# Fitting an antibody to an acyl carrier protein

The binder covers a largely helical surface of an acyl carrier protein from Eubacteriales, where acidic side chains lie among methionines and other nonpolar residues. All structures and binding effects described here are computed, and none is measured.

Target sequence: MILQKVIRLLSDELGVDEANIGSSMSLEDLGVDEMAMDNLVMALESEYGLEVSPEQTDRFETVEDVASFVEDNLE

Starting antibody Fv: VH: EVKLVESGGGLVKPGGSLKLSCAASGFTVSSAYMSWIRQTPEKRLEWVATIRKGGSRTYYPDSVKGRFTISKDNARNTLYLQMSSLRSGDTALYYCTRLDVLIRGFDVWGQGTTVTVSS VL: DVLMTQTPLSLPVSLGDQASISCRSSQSLHESFGYTYLEWYLQKPGQSPKLLIYKVSNRASGVPDRFSGSGSGTDFTLKISRVEAEDLGVYYCFQSTQLLMTFGSGTKLEIK

A model of the two together, with the target as the first chain:
């Protein structure tokens, strides 16, 4: 499931327990800075074969925004 | 054939500046993560810069941050490394590389261009 | 920053020997989607480095199956089952788990 994979990726990047990452949590409140966002994007591009534009990353506000983006682009 | 060719190396005094170029063929630099890797006289390999596909973000280790700038010219299919405030510790063979994001490894390397920082 | 320490620094072998090269990271390497981004590169004399192994154990295109990688956490190993003359050179491990990437110190594989 995409959401669970995104939560695991954030847990690994930020050092935060997966149990403490909720789908509606703000990425900024979780401590995702520019470096963490770039690592996240590189991981998504690698795992799913995607290309993620700056305009698309600007729309990532919550954990579920990221998961929804990935789901929408896997077709 | 995928190929990277570096140029612009030379002898420079400490505190000086130098701009390296890397001409790419067989692929477009605009669609790839590109990096500079250097090899010191002691044969250590050091990552020095990475630029994203679209050029929107650049990344550097602390050892060169603020002194080196990676950039690219998509129209010329060319990667650059602008170096300033050079130190003797920057003496190295500088490789242009492509980072394959699917494997997160450097799959294409140029032959390198030598930078010597000496009084 | 993650320090990558290789042992041995020099590994003299006879052709046909097995060879084993160790790489240790100063901290457990960060996983991404269940992958550890640990690579091995070979630099043959007079050549640029070339990718041998990615994601710990996957051989790059054209790399013979006598090369194998393994490991997890902080300890990683490259093995060569039967060394051939074309295998001589300097081997580097590399971590690319984050965009702040680091190489190991290098291991020179050479003839006794």
């Amino acid at each position: 499931m995409i959401l669970q994979k995104v939560i695991r990726l954030l847990s690994d990047e930020l050092g935060v327990d997966e149990a403490n990452i909720g789908s509606s949590m703000s990425l900024e409140d979780l401590g995702v800075d520019e470096m963490a966002m770039d690592n996240l994007v590189m991981a998504l591009e690698s795992e799913y074969g995607l290309e993620v534009s700056p305009e698309q990353t600007d729309r990532f506000e919550t954990v579920e925004d990221v998961a929804s983006f990935v789901e929408d682009n896997l077709e | 054939e995928v190929k990277l060719v570096e140029s612009g190396g030379g002898l420079v005094k400490p505190g000086g500046s130098l701009k390296l170029s890397c001409a790419a063929s067989g692929f477009t630099v605009s669609s790839a993560y590109m990096s500079w890797i250097r090899q010191t006289p002691e044969k250590r390999l050091e990552w020095v810069a990475t630029i994203r596909k679209g050029g929107s973000r650049t990344y550097y280790p602390d050892s060169v941050k603020g002194r080196f700038t990676i950039s690219k010219d998509n129209a010329r299919n060319t990667l650059y490394l602008q170096m300033s405030s050079l130190r003797s510790g920057d003496t190295a063979l500088y490789y242009c590389t492509r980072l394959d994001v699917l494997i997160r490894g450097f799959d294409v390397w140029g032959q390198g261009t030598t930078v010597t920082v000496s009084s | 920053d993650v320090l990558m320490t290789q042992t041995p620094l020099s590994l003299p072998v006879s052709l046909g020997d097995q060879a084993s090269i160790s790489c240790r990271s100063s901290q457990s390497l960060h996983e991404s989607f269940g992958y550890t981004y640990l690579e091995w590169y070979l630099q043959k004399p007079g050549q640029s480095p070339k990718l041998l192994i990615y994601k710990v154990s996957n051989r790059a295109s054209g790399v013979p199956d006598r090369f194998s990688g393994s490991g997890s956490g902080t300890d990683f190993t490259l093995k060569i089952s039967r060394v051939e003359a074309e295998d001589l050179g300097v081997y580097y491990c590399f971590q690319s788990t984050q965009l702040l990437m680091t190489f190991g110190s290098g291991t020179k594989l050479e003839i006794k």

Numbering is sequential along each chain. Binder residues are always marked heavy or light, and unmarked residues belong to the target. Each variant is made from, and compared with, the working design, meaning the best so far.

## Around the target's Met42

What happens with heavy S56Q and L99G, whose original residues graze Pro54 and Met42, respectively? Computed binding goes down. No reliable pose emerges, so contacts cannot explain the loss.

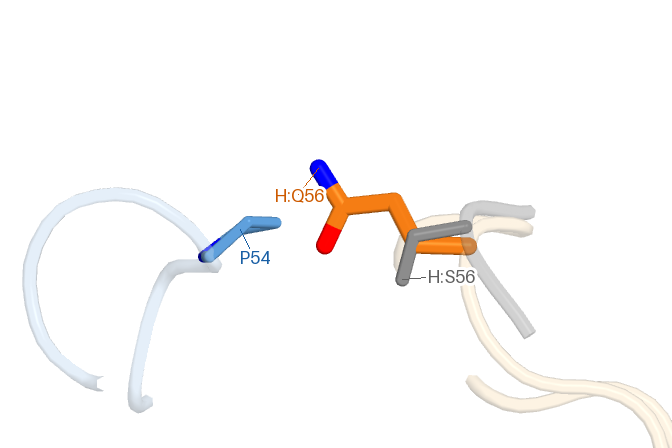
Heavy S56Q is overlaid on the earlier pose near Pro54, with the old side chain gray, the new one orange and target residues blue. The close-ups each come from a single predicted structure, whose polar contacts are dashed; the text follows the consensus of the predictions, so the two can differ.

What about heavy L99T with light S96K, at two positions that brush Met42? Computed binding goes down, and the pose is uncertain. More polar side chains may be poor neighbors for methionine.

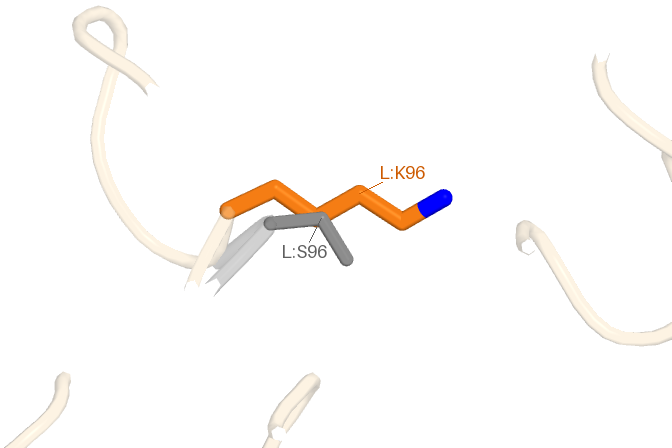
Light S96K is overlaid on the earlier pose, with no target residue near enough to draw.

How does heavy L99E fare alone, replacing that same leucine beside Met42? It sends computed binding down, with no dependable pose. Glycine, threonine and glutamate all sacrifice nonpolar bulk, which may support the loop.

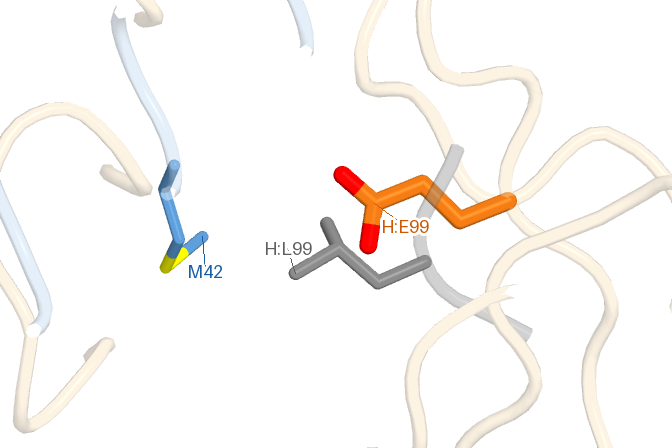
Heavy L99E is shown with Met42.

## The acidic flanks and the center

What does light E31K do, where the glutamate skims Asp12? Computed binding goes up, and the edit enters the working design. The lysine rests against Asp12, while light Ser32 and the backbone of light Phe33 gain hydrogen bonds to it. Removing charge repulsion probably lets the loop settle closer.

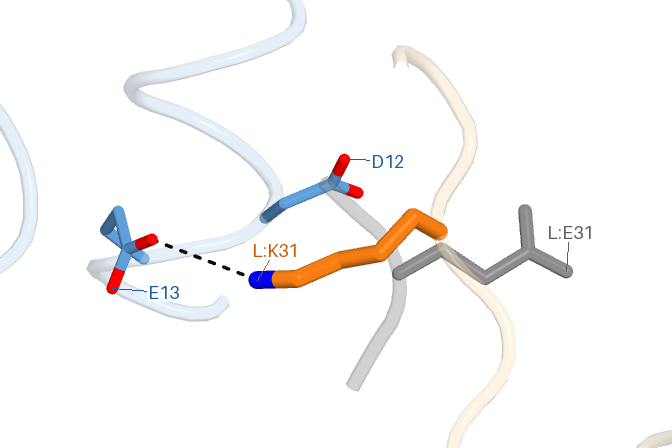
Light E31K is shown with Asp12 and Glu13.

What follows from heavy L102A, shortening a leucine in faint contact with Glu45, Ser46 and Gly49? Computed binding holds about level, and the edit is not kept. Alanine still grazes Ser46, and although salt bridges to Asp38 and Glu45 disappear elsewhere, the leucine seems dispensable.

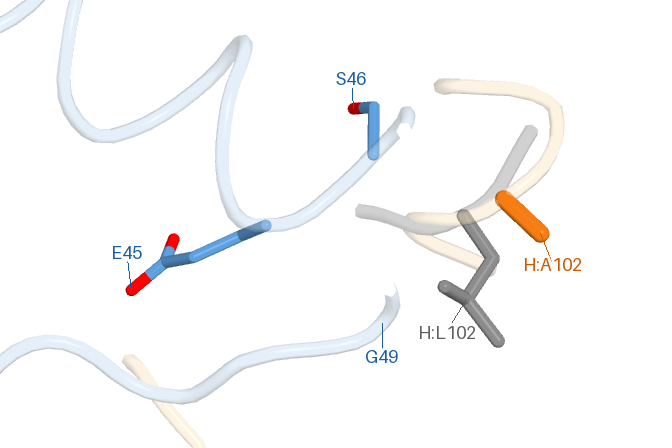
Heavy L102A is shown with Glu45, Ser46 and Gly49.

What if heavy Y33P and light K31Y replace a tyrosine hydrogen-bonded to Glu45 and the lysine against Asp12? Computed binding goes down sharply, leaving no trustworthy pose. Losing the hydroxyl, losing the charge or constraining the backbone with proline could each contribute.

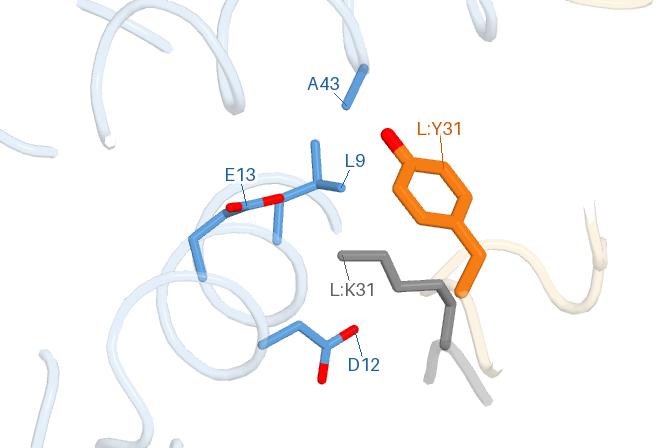
Light K31Y is shown with Leu9, Asp12, Glu13 and Ala43.

How about heavy Y33F with light K31M and Y37K, changing those same residues plus a tyrosine hydrogen-bonded to Glu47? Computed binding goes far down, and the pose is unresolved. Phenylalanine keeps the ring but cannot donate a hydrogen bond, hinting that the hydroxyl matters, though either light edit could be responsible.

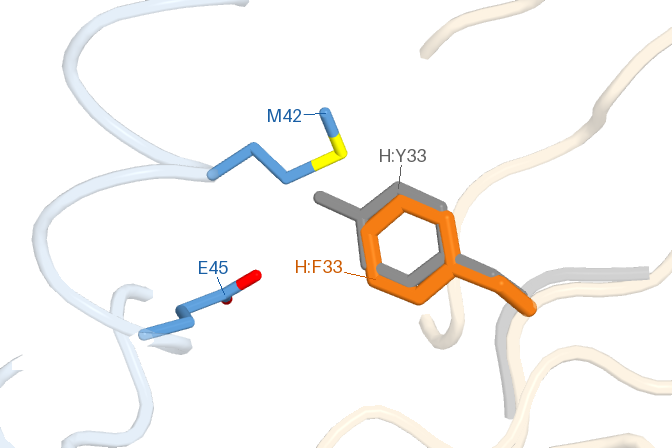
Heavy Y33F is overlaid on the earlier pose near Met42 and Glu45.

What happens when heavy L102A comes with light L38F and S96F? Heavy Leu102 skims Glu45, Ser46 and Gly49, light Leu38 has no stable contact, and light Ser96 just reaches Met42. Computed binding goes up, and all three edits are carried forward. Light Phe96 and heavy Tyr33 now press on Met42. Aromatic rings pair well with methionine's polarizable sulfur, a plausible source of the gain, since heavy L102A alone is neutral. The two light edits cannot be separated.

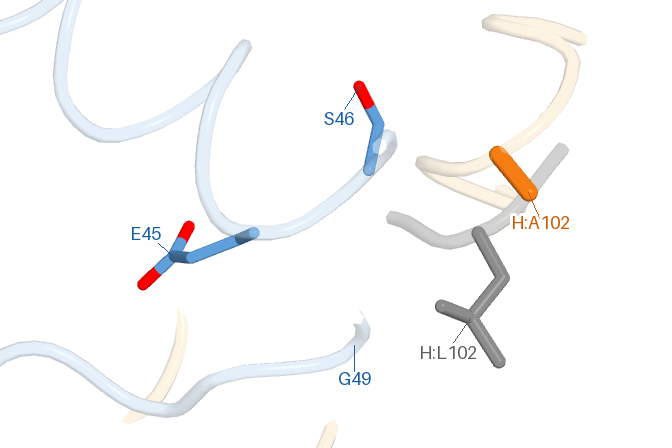
Heavy L102A is shown beside Glu45, Ser46 and Gly49.

## The heavy loops over Asp38 and Glu45

What comes of heavy R52F, S56V and Y59R? The old arginine forms a salt bridge with Asp38, the serine has no lasting contact, and the tyrosine touches Met35 and hydrogen-bonds to Asp38. Computed binding is essentially unchanged, so the working design stands. In a shifted pose, heavy Phe52 meets Asp38, Val41 and Met42, heavy Val56 meets Pro54, and heavy Arg59 meets Asp38. New packing may offset the lost polar bonds.

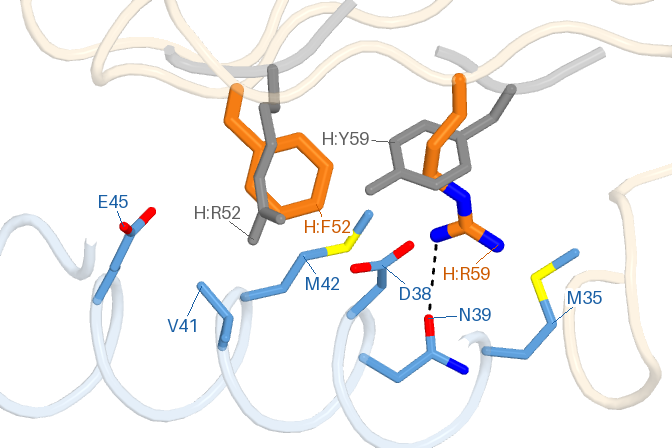
Heavy R52F and Y59R are shown with Met35, Asp38, Val41 and Met42.

What about heavy Y33F and R57Y, replacing the tyrosine on Met42 and Glu45 and an arginine salt-bridged to Glu34 and Asp38? Computed binding goes down steeply, with no credible pose. Both edits remove partners for target acids, which may explain the drop.

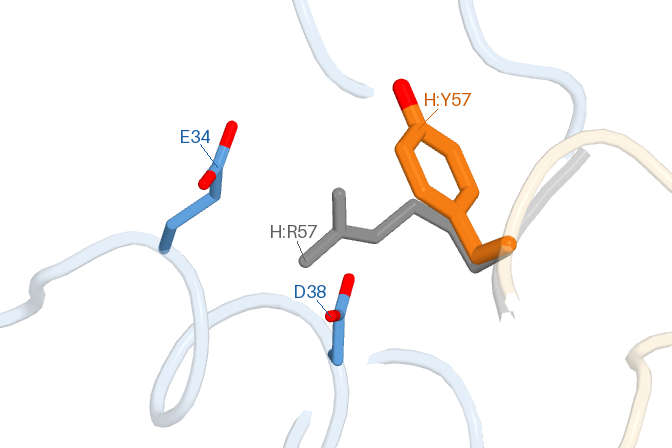
Heavy R57Y is overlaid on the earlier pose near Glu34 and Asp38.

How do heavy Y33R and S56R fare, replacing that tyrosine and a serine without a regular partner? They take computed binding far down, and the binder cannot be placed confidently. Added positive charge apparently does not guarantee a fit to an acidic surface.

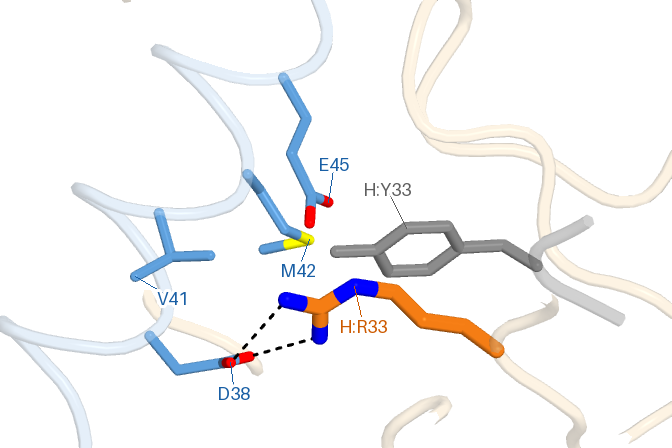
Heavy Y33R is shown with Asp38, Val41, Met42 and Glu45.

## The light chain's nonpolar contacts

What do heavy R52H and light S32R and F33G do together? The old arginine pairs with Asp38, the serine hydrogen-bonds to Glu13, and the phenylalanine nestles among Lys5, Leu9, Ala43, Glu47 and Tyr48. Computed binding goes down. Light Arg32 gains salt bridges to Asp12 and Glu18, but heavy His52 makes only glancing contacts and light Gly33 retains just its backbone bond to Asp12. The new charge pairs probably cannot repay the lost ring and the lost bridge to Asp38.

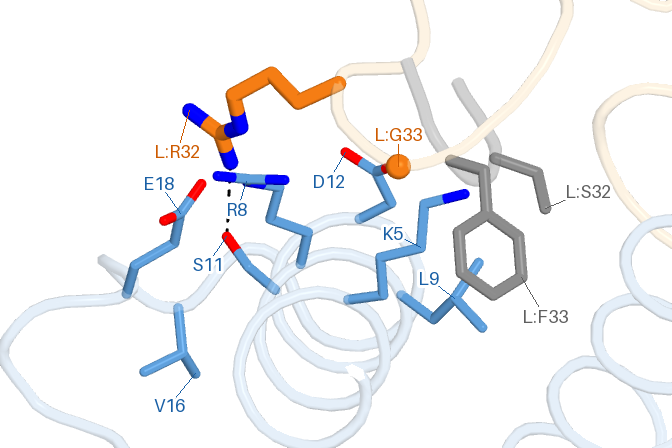
Light F33G and S32R are shown with Lys5, Arg8, Leu9, Asp12 and Glu18.

What results from light Y35R and L99F? The tyrosine brushes Glu47, while the leucine lies against Met35, Asp38, Asn39 and Met42, with a backbone hydrogen bond to Asn39. Computed binding goes down a long way. Light Arg35 forms a salt bridge with Asp12, but light Phe99 keeps only Met42. The rigid ring may fit poorly where leucine sat, or the arginine may disturb its own loop.

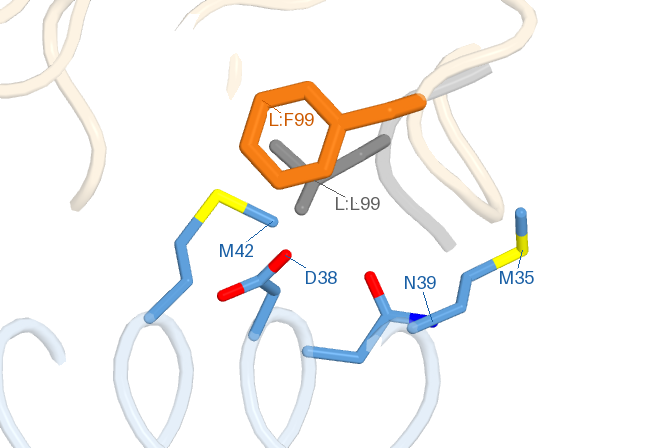
Light L99F is shown with Met35, Asp38, Asn39 and Met42.

## The loops facing Glu45 and Asp12

What about heavy S30G and K53H, where the serine has no steady partner and the lysine leans on Glu45? Computed binding goes up, and both edits join the working design. Heavy His53 hydrogen-bonds to Glu45 and also touches Glu51. That may explain the gain, though heavy Gly30, still without a partner, could alter the loop's shape.

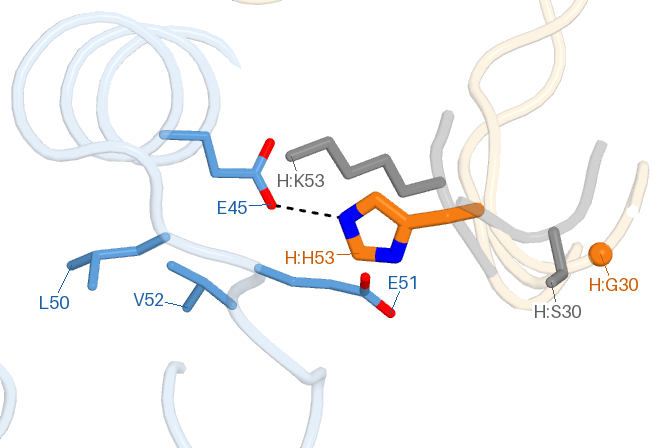
Heavy K53H and S30G are shown with Glu45, Leu50, Glu51 and Val52.

What if heavy A32S and light K31S replace an alanine with no persistent contact and the lysine now grazing Asp12 and Glu13? Computed binding goes down. Neither serine engages the target, and neighboring light residues lose hydrogen bonds to both acids. The lysine may help hold that loop in place.

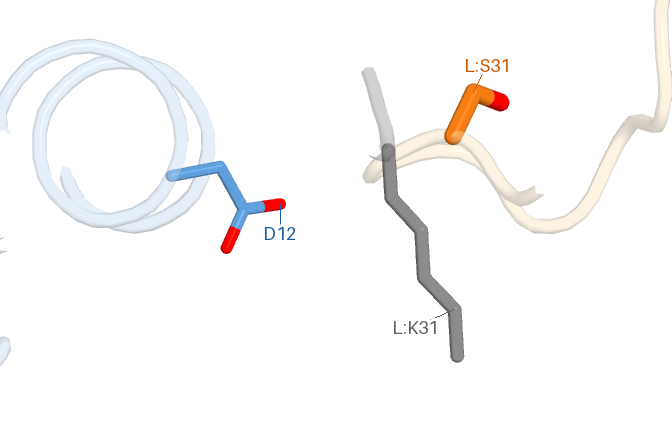
Light K31S is shown with Asp12.

How do heavy Y33A and light Y35R fare, removing the tyrosine on Met42 and Glu45 and the one skimming Glu47? Computed binding goes down sharply, without a reliable pose. Lost packing and hydrogen bonding are plausible causes, but neither edit is tested alone.

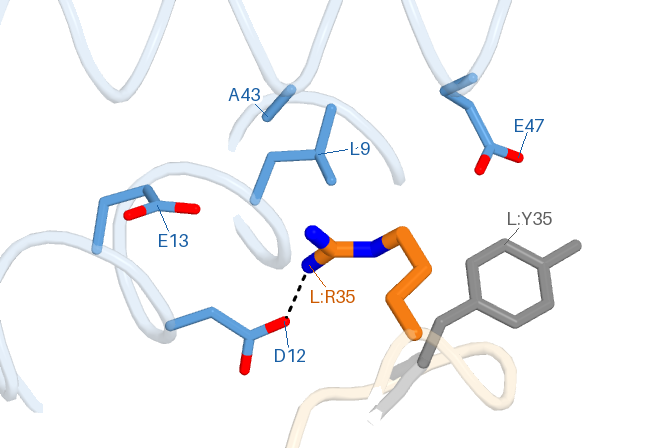
Light Y35R is shown with Leu9, Asp12, Glu13 and Glu47.

What follows from heavy T58Q and light H30L, where the threonine lacks a stable contact and the histidine hydrogen-bonds to Asp12's backbone? Computed binding goes up, and both edits are kept. Neither new residue holds a contact, but light Ser32 trades Glu13 for hydrogen bonds to Asp12 and packing against Arg8. Heavy Arg52 loses its bridge to Asp38, so the contacts do not clearly explain the gain.

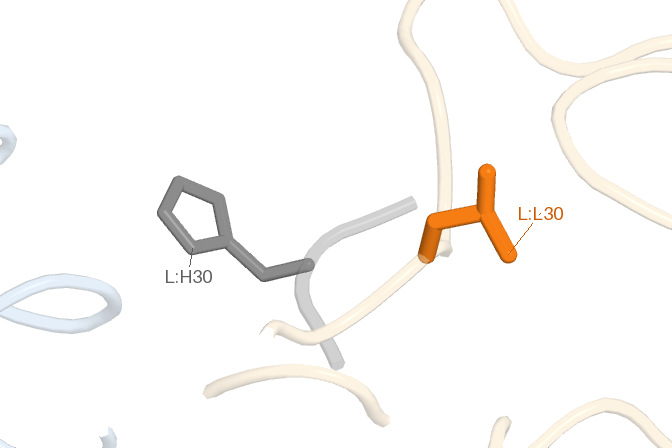
Light H30L is shown with the old binder overlaid on the new pose and no target residue near enough to draw.

What do heavy Y33W and R104L do, replacing residues that flank Met42 and hydrogen-bond to Glu45 and Ser46, respectively? Computed binding goes far down, with no clear pose. Tryptophan may crowd the site, and leucine cannot reproduce arginine's side-chain hydrogen bond.

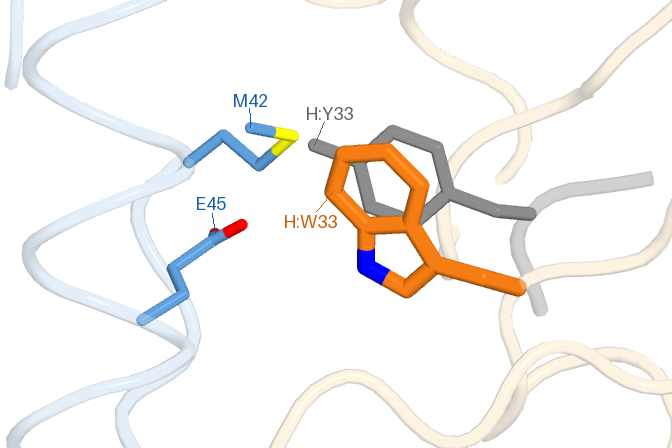
Heavy Y33W is shown with Met42 and Glu45.

## The whole interface

The best design carries heavy S30G, K53H, T58Q and L102A with light H30L, E31K, L38F and S96F. Its computed binding is far above that of the start, and its interface is confidently predicted.

Final sequence: VH: EVKLVESGGGLVKPGGSLKLSCAASGFTVGSAYMSWIRQTPEKRLEWVATIRHGGSRQYYPDSVKGRFTISKDNARNTLYLQMSSLRSGDTALYYCTRLDVAIRGFDVWGQGTTVTVSS VL: DVLMTQTPLSLPVSLGDQASISCRSSQSLLKSFGYTYFEWYLQKPGQSPKLLIYKVSNRASGVPDRFSGSGSGTDFTLKISRVEAEDLGVYYCFQFTQLLMTFGSGTKLEIK

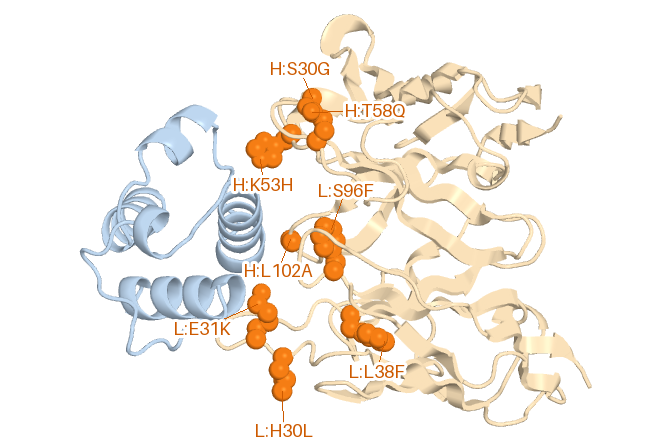
The final complex shows the target in pale blue, the binder in pale orange and the changed side chains as orange spheres.

The predictions favor a snug, largely nonpolar enclosure for Met42, built from heavy Tyr33, heavy Val101, heavy Arg104, light Phe96 and light Leu99. A second patch, around Leu9 and Tyr48, suits the aromatic ring of light Phe33.

For the surrounding acids, they favor well-placed positive charges and hydrogen-bond donors. Heavy Arg57 serves Glu34 and Asp38, while heavy Tyr33, heavy Arg52 and heavy His53 converge on Glu45. Light Lys31 and light Ser32 meet Asp12, and light Tyr37 bonds to Glu47.

They argue against an acid at light 31, smaller or polar residues at heavy 99, and trading close packing for extra salt bridges. Every variant that replaces heavy Tyr33 loses much predicted binding, as do both containing light Y35R, although those edits always come with others.